# Nanobody edits against an ArnR1-like winged helix-turn-helix domain-containing protein

The target was an ArnR1-like winged helix-turn-helix domain-containing protein.

Target sequence: MALSKTQTKRLGGILTLMFGDDIPSDLLTTLITDGYIKVNGQKYDLTEKGLDEKNRLCTLAGLNIMYSSEKKETLK

Starting nanobody, numbered sequentially along the chain: QVQLQESGGGLVQAGGSLRLSCAVSGSSVNPDYMGWYRQAPGKQREFVASIIFDIFIYYRDSVKGRFTISRDNAKNTVYLQMNSLKPEDTAVYYCNAKTGIDLVRGNIPSYWGQGTQVTVSS

Co-folded model of the target and the binder:
């Protein structure tokens, strides 16, 4: 199943940041402006909106990606 | 444990081509993230290309259009086809695998190869 061009950039950008890599600055600005990513010092965090969008787009793309932080068990 | 072994480096004239290979072993699961980095003498290691879930491909701007990353999951090998090589591409090229992904600011497990030298003469 193919994502739209915009959805592909959004999901790919989010996933790349979550792997700890940088993304192009214009894409980063878009993700921050749209509320998917927030600045945390010199690092970036995924917002609740960003996490929900990542999960929605992964479902549309047929990907089953789960973080340890997304487990039913809370990280302690 | 994931182990990575690069090959395919060498000496090539400007405008030429090389194809780097990165053989992945020691794991029963293919890493979701594979990437190439490079380091020239006196410089910090820099990102070159990545392929994530065989879907998301990213390149450093200076190599876009000249380099192509690809992956053969049946052979557990990642490739970097390098065309139109320039002297500034001269570096040790490293294969990188990341075996985790996390929202929380923890360390993401990462594995590196030993590197392969690419030298582009003018």
């Amino acid at each position: 199943m193919a994502l739209s061009k915009t959805q592909t950039k959004r999901l790919g950008g989010i996933l790349t940041l979550m792997f700890g890599d940088d993304i192009p600055s214009d894409l980063l600005t878009t993700l921050i402006t749209d509320g998917y990513i927030k600045v945390n010092g010199q690092k970036y965090d995924l917002t609740e909106k960003g996490l929900d969008e990542k999960n929605r787009l992964c479902t549309l793309a047929g990907l089953n990606i789960m973080y340890s932080s997304e487990k039913k068990e809370t990280l302690k | 444990q994931v182990q990575l072994q690069e090959s395919g480096g060498g000496l090539v004239q400007a405008g030429g081509s090389l194809r780097l290979s990165c053989a992945v072993s020691g794991s029963s699961v293919n890493p979701d993230y594979m990437g190439w980095y490079r380091q020239a003498p006196g410089k910090q290691r820099e990102f070159v290309a990545s392929i994530i879930f065989d879907i998301f491909i990213y390149y450093r701007d200076s190599v876009k259009g000249r380099f192509t990353i690809s992956r053969d999951n049946a052979k557990n090998t990642v490739y970097l086809q390098m065309n139109s090589l320039k002297p500034e591409d001269t570096a040790v090229y490293y294969c990188n695998a990341k075996t985790g992904i996390d929202l929380v600011r923890g360390n993401i497990p990462s594995y590196w190869g030993q590197g392969t030298q690419v030298t582009v003469s003018s």

All structures and effects on binding are computed estimates, and none was measured.

## F53Y trial: F53->Y + Y58->H + K98->R

With F53->Y + Y58->H + K98->R, the design was a comparable predicted binder, and the starting sequence was kept. In CDR2, Y53 preserved the hydrophobic contacts with target L15, L63 and I65, while H58 traded hydrogen bonds to the target's G12 and G13 backbone for one to T16. In CDR3, R98 still bonded to the backbone of target F19 but lacked lysine's salt bridge to D21.

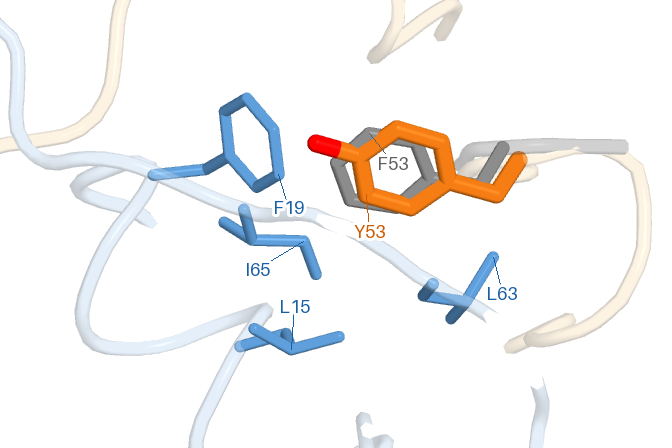
F53->Y beside target L15, F19, L63 and I65, with the old side chain gray, the new one orange and target residues blue. Here and below, any dashes link polar atoms that lie close in one sampled model; the discussion ignores those that don't recur across predictions.

## L103->M

L103->M in CDR3 gave neither a better nor a poorer predicted binder and was not retained. Leucine had touched target M18, L51 and Y67, whereas methionine reached only Y67. The contacts do not explain why that loss was tolerated.

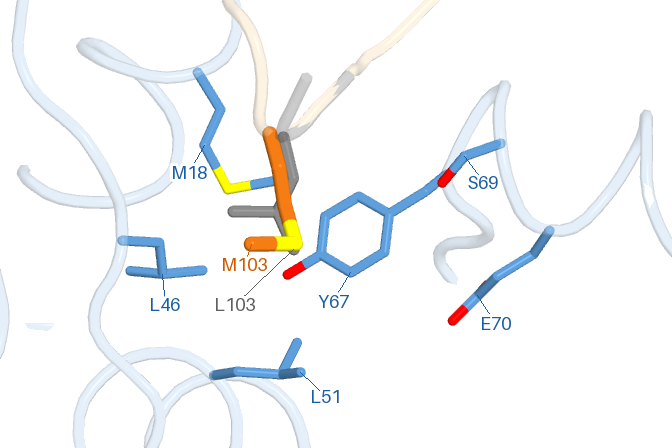
L103->M near target M18, L51 and Y67.

## G100->A

The CDR3 edit G100->A made a better predicted binder, which became the best design so far. Glycine had only grazed target F19, but alanine rested against Y67 and S68, and binder I52 gained contact with target L15. The added methyl group may have supplied packing surface while restraining the loop.

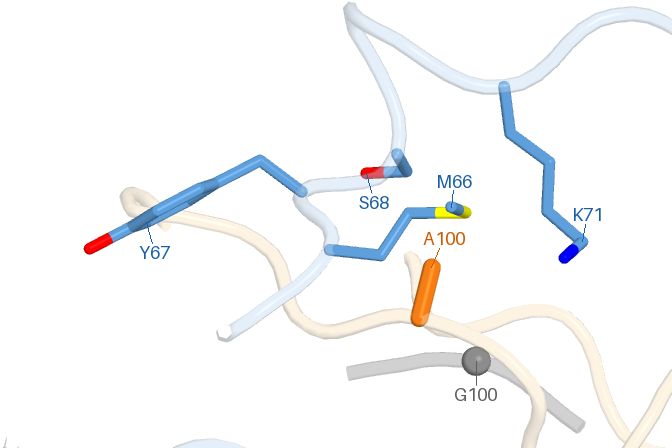
G100->A with target M66, Y67, S68 and K71.

## Y33->K + Y58->F + P109->L

A better predicted binder came from Y33->K + Y58->F + P109->L, and all three edits were carried forward. In CDR1, K33 replaced a hydrogen bond to target D21 with a salt bridge while staying against F19. F58 gave up tyrosine's bond to the target's G13 backbone and added L27 to its contacts with G12 and P24. CDR3 position 109 had no lasting target contact before or after.

The pose shifted, and framework Y37 lost its hydrogen bond to target D21. Charge pairing and nonpolar packing were both plausible contributors, but neither was isolated.

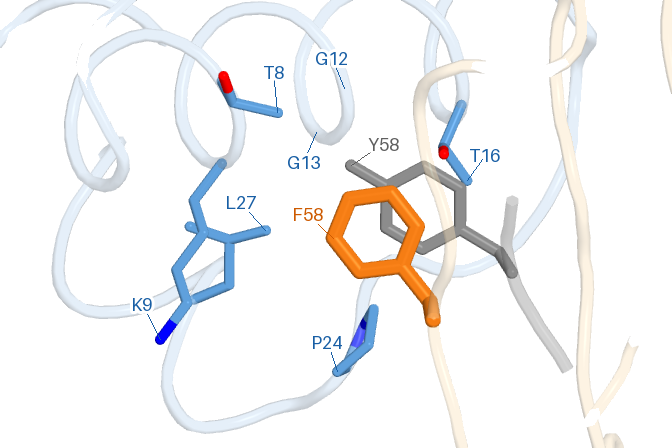
Y58->F among target G12, G13, P24 and L27.

## K33->F + I101->P + R105->L

K33->F + I101->P + R105->L was a far poorer predicted binder than the best design so far and was discarded. F33 still touched target F19 and D21 but could not form the salt bridge, and binder K98 lost its bond to the F19 backbone. CDR3 positions 101 and 105 had little target contact either way. The lost polar interactions were a likely cause, although proline could also have distorted the loop.

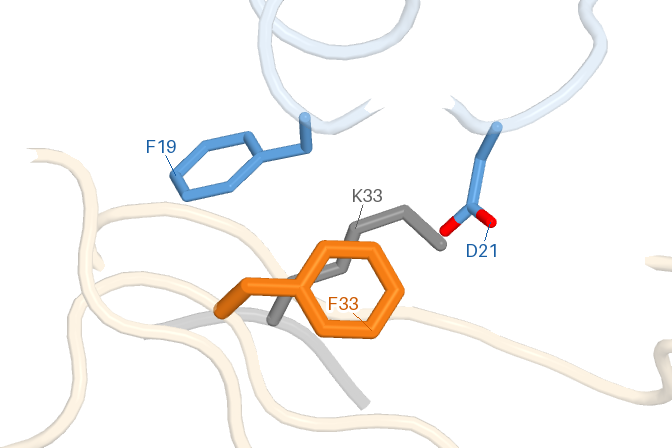
K33->F next to target F19 and D21.

## F58->L + I101->R + L103->V

F58->L + I101->R + L103->V was set aside as a much poorer predicted binder. L58 still met target G12, P24 and L27, and R101 merely brushed N64. The shorter V103, however, lost leucine's contacts with target M18, F19 and Y67. The pose moved and binder F53 also left target F19, suggesting that hydrophobic coverage there mattered.

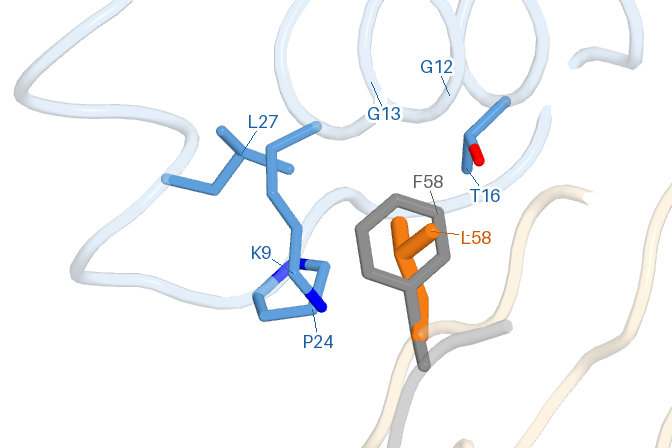
F58->L with target G12, P24 and L27.

## F58->H

On its own, F58->H yielded a poorer predicted binder, so phenylalanine stayed. Histidine kept contact with target G12 but not P24 or L27. Its smaller, more polar ring probably suited these nonpolar residues less well. Histidine's earlier, neutral showing had been against tyrosine and alongside other edits.

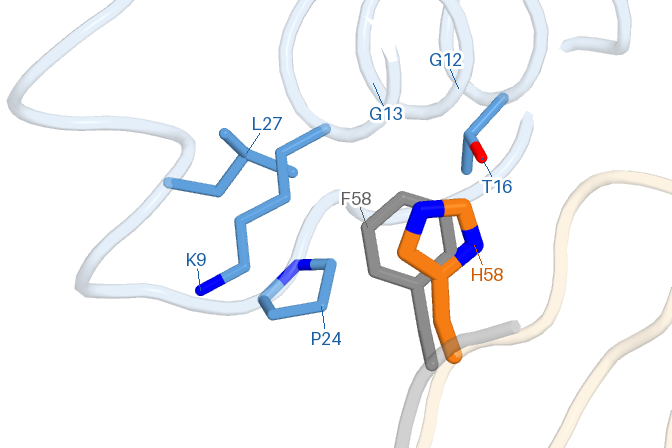
F58->H near target G12, P24 and L27.

## F58->E + D102->I + L103->Y

The combination F58->E + D102->I + L103->Y produced a far poorer predicted binder and was dropped. E58 retained only target P24, placing a charge where a nonpolar ring had been. Y103 lost the contacts with target M18, F19 and Y67, while CDR3 position 102 went from skimming Y67 to skimming L75. With hydrophobic contacts lost at both 58 and 103 and the pose displaced, no single edit could be blamed.

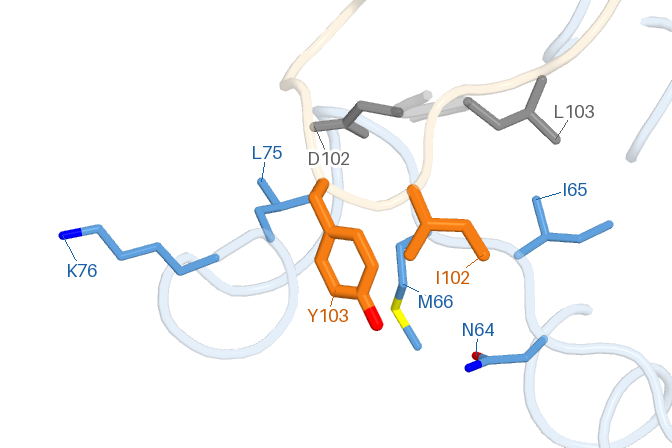
L103->Y and D102->I near target I65, M66 and L75, with the old binder laid onto the new pose.

## T99->I + I108->V + L109->M

The CDR3 edits T99->I + I108->V + L109->M gave a better predicted binder, the new best design so far. Threonine had made no stable contact, whereas I99 lay against target L75. V108 maintained contact with target F19, M109 stayed off the interface, and binder F53 regained target L63. The hydrophobic pairing with L75 was an attractive explanation, though it was not tested alone.

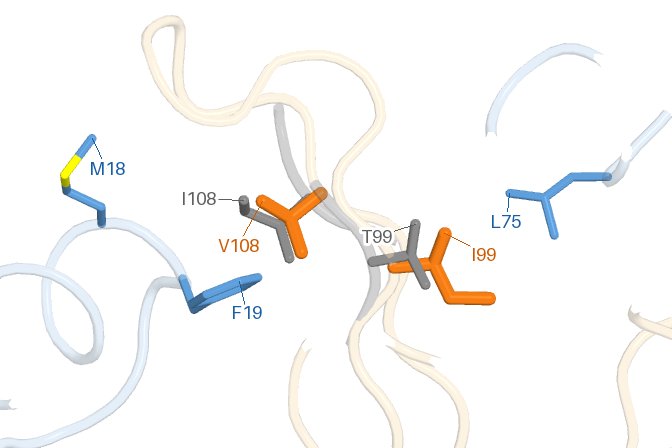
I108->V and T99->I with target M18, F19 and L75, the old binder laid onto the new pose.

## S28->K + D32->S + F58->L

After S28->K + D32->S + F58->L, the design was a much poorer predicted binder and was not kept. In CDR1, K28 lost serine's faint contact with target T74, and S32 stayed against F19 but forfeited aspartate's salt bridge to K71. In a shifted pose, L58 held target P24 without G12 or L27. Either the missing charge pair or the reduced packing could have contributed.

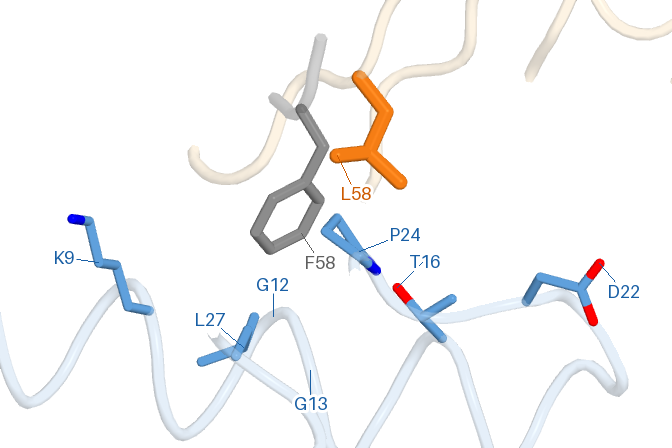
F58->L alongside target G12, T16, P24 and L27.

## V29->Y + F56->M + K98->H

V29->Y + F56->M + K98->H resulted in a far poorer predicted binder, leaving the best design so far unchanged. In CDR1, Y29 added target K71 to its T74 contact. In CDR2, M56 preserved contacts with target T8, L11, G12 and L15 but lost L63. H98, shorter than lysine and mostly uncharged, lost both the bond to the target's F19 backbone and the D21 salt bridge. Binder I52 also came away from target T16 and F19.

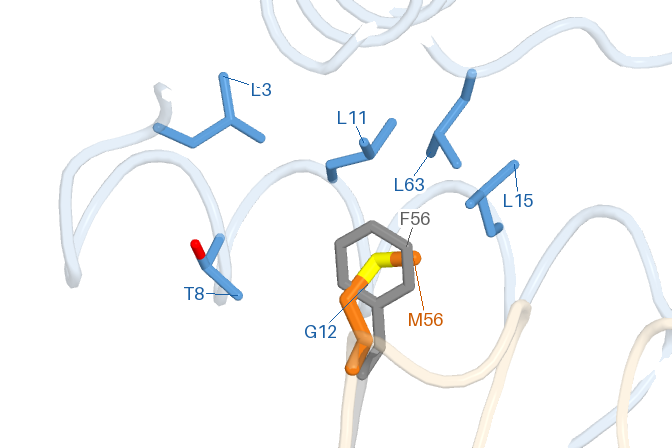
F56->M among target T8, L11, G12, L15 and L63.

## V29->Y

Alone, V29->Y made an essentially equivalent predicted binder and was not adopted. The side chain exchanged target T74 for K71. This tolerance suggested that the preceding loss arose mainly from F56->M, K98->H or both.

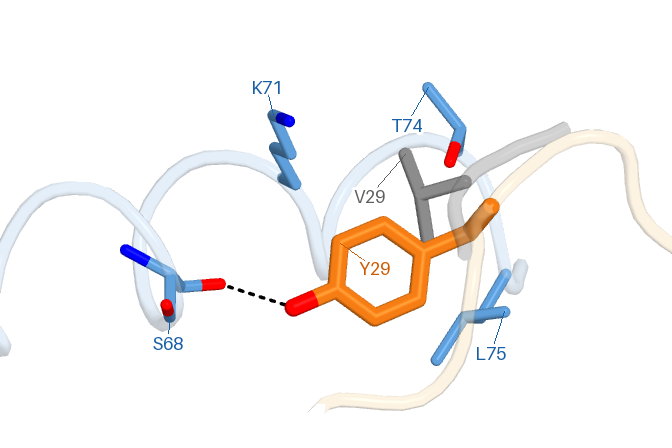
V29->Y near target K71 and T74.

## I52->M + I99->L + D102->E

I52->M + I99->L + D102->E was a poorer predicted binder and went no further. In CDR2, M52 added target G12 to isoleucine's contacts with L15, T16 and F19. L99 lost target L75 and only grazed E73, while position 102 remained out of steady contact. Isoleucine's branching may have positioned residue 99 better than leucine's did, though methionine's flexibility at 52 could also have carried a cost.

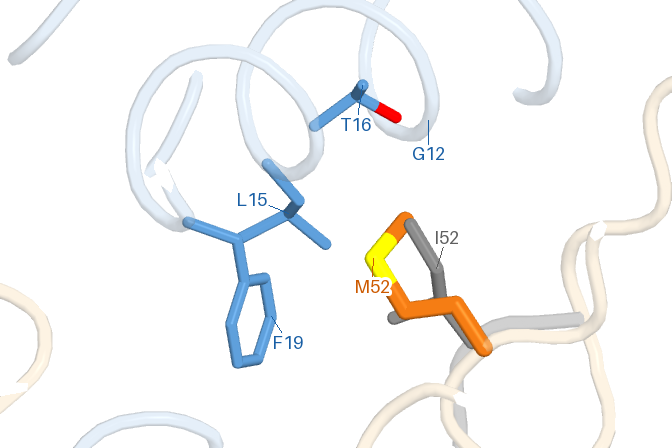
I52->M with target G12, L15, T16 and F19.

## I52->M + K98->N + L103->F

A far poorer predicted binder followed from I52->M + K98->N + L103->F, and the edits were rejected. The complex could not be modelled reliably, so the new contacts were unknown. All three original residues had touched target F19, with K98 also pairing with D21 and L103 meeting M18 and I65. Removing the charge while reshaping its hydrophobic neighbours may have disrupted this shared site.

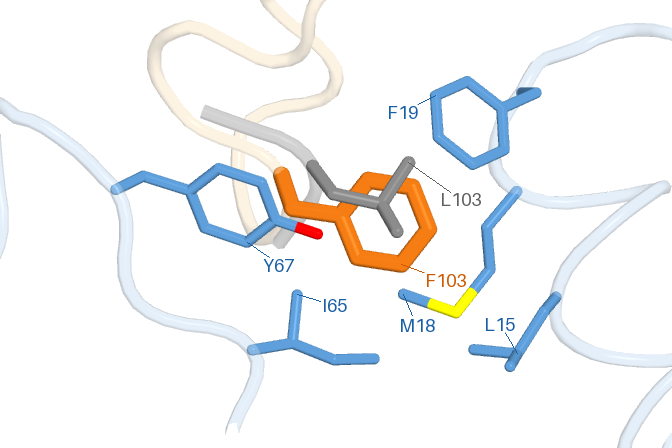
L103->F with target M18, F19, I65 and Y67.

## S27->Y

The CDR1 edit S27->Y left the design a similar predicted binder, and serine was kept. Serine had scarcely reached target L75, whereas tyrosine lay against T74 and L75, and binder I101 gained contact with target K71. Extra contact near the target's C-terminus was evidently not sufficient for a gain.

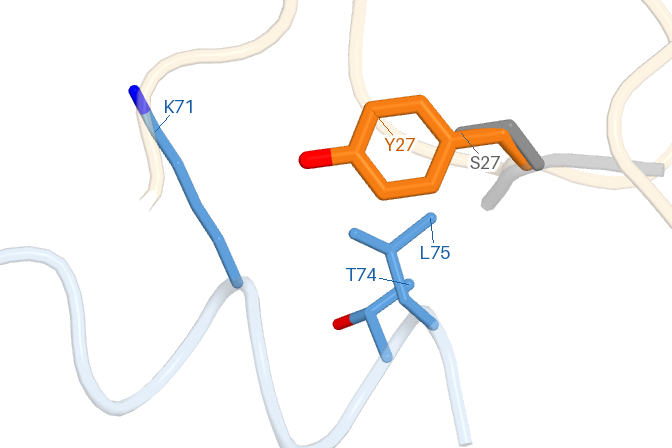
S27->Y beside target K71, T74 and L75.

## S28->E + F58->Y + V108->L

With S28->E + F58->Y + V108->L, the design was a much poorer predicted binder and was abandoned. Position 28 still only brushed target T74, and L108 still met F19. Y58 kept target G12, P24 and L27 and restored the hydrogen bond to the G13 backbone. Binder I52 lost target L15, but the contacts did not readily explain so large a decline.

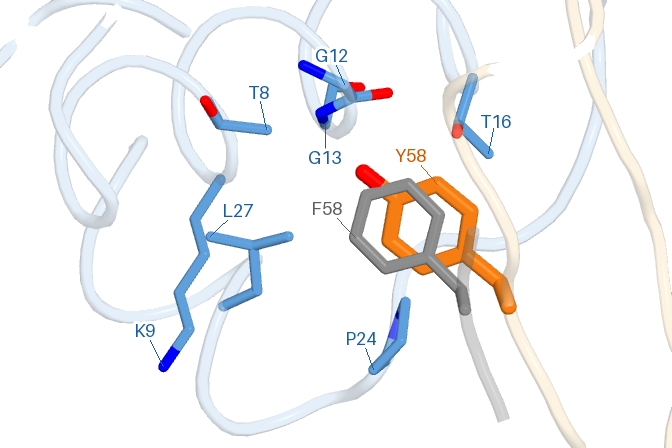
F58->Y among target G12, G13, P24 and L27.

## The final design and the target's preferences

The best design overall carried Y33->K + Y58->F + T99->I + G100->A + I108->V + P109->M. It was a far better predicted binder than the starting nanobody, with a confidently modelled interface.

Final sequence: QVQLQESGGGLVQAGGSLRLSCAVSGSSVNPDKMGWYRQAPGKQREFVASIIFDIFIFYRDSVKGRFTISRDNAKNTVYLQMNSLKPEDTAVYYCNAKIAIDLVRGNVMSYWGQGTQVTVSS

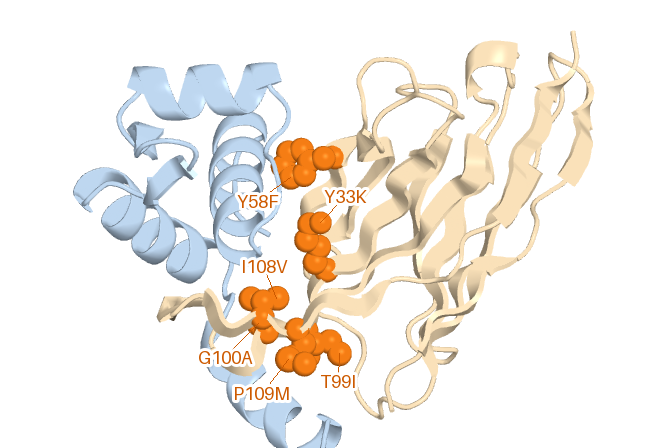
The whole final complex, with the target pale blue, the binder pale orange and side chains that differ from the start as orange spheres.

The predictions favored hydrophobic coverage of target F19 and its neighbours by binder I52, F53, L103 and V108. They also favored phenylalanine at binder 56, against target T8, L11, G12, L15 and L63, and at 58, against G12, P24 and L27. Complementary charges bordered this surface, with binder K33 and K98 pairing with target D21 and binder D32 with target K71. In CDR3, alanine was preferred to glycine at 100, and isoleucine at 99 reached target L75. Most of these preferences rested on combined edits.

The predictions argued against replacing F58, especially with a polar residue, and against neutralizing binder positions 32, 33 or 98. Designs with valine or an aromatic residue at 103 also fared badly. Added bulk at binder 27 or 29 brought no benefit, and the hydrogen bond from binder Y37 to target D21 reappeared in several much poorer predicted binders. What the predictions favored was a closely fitted nonpolar core with its flanking salt bridges intact.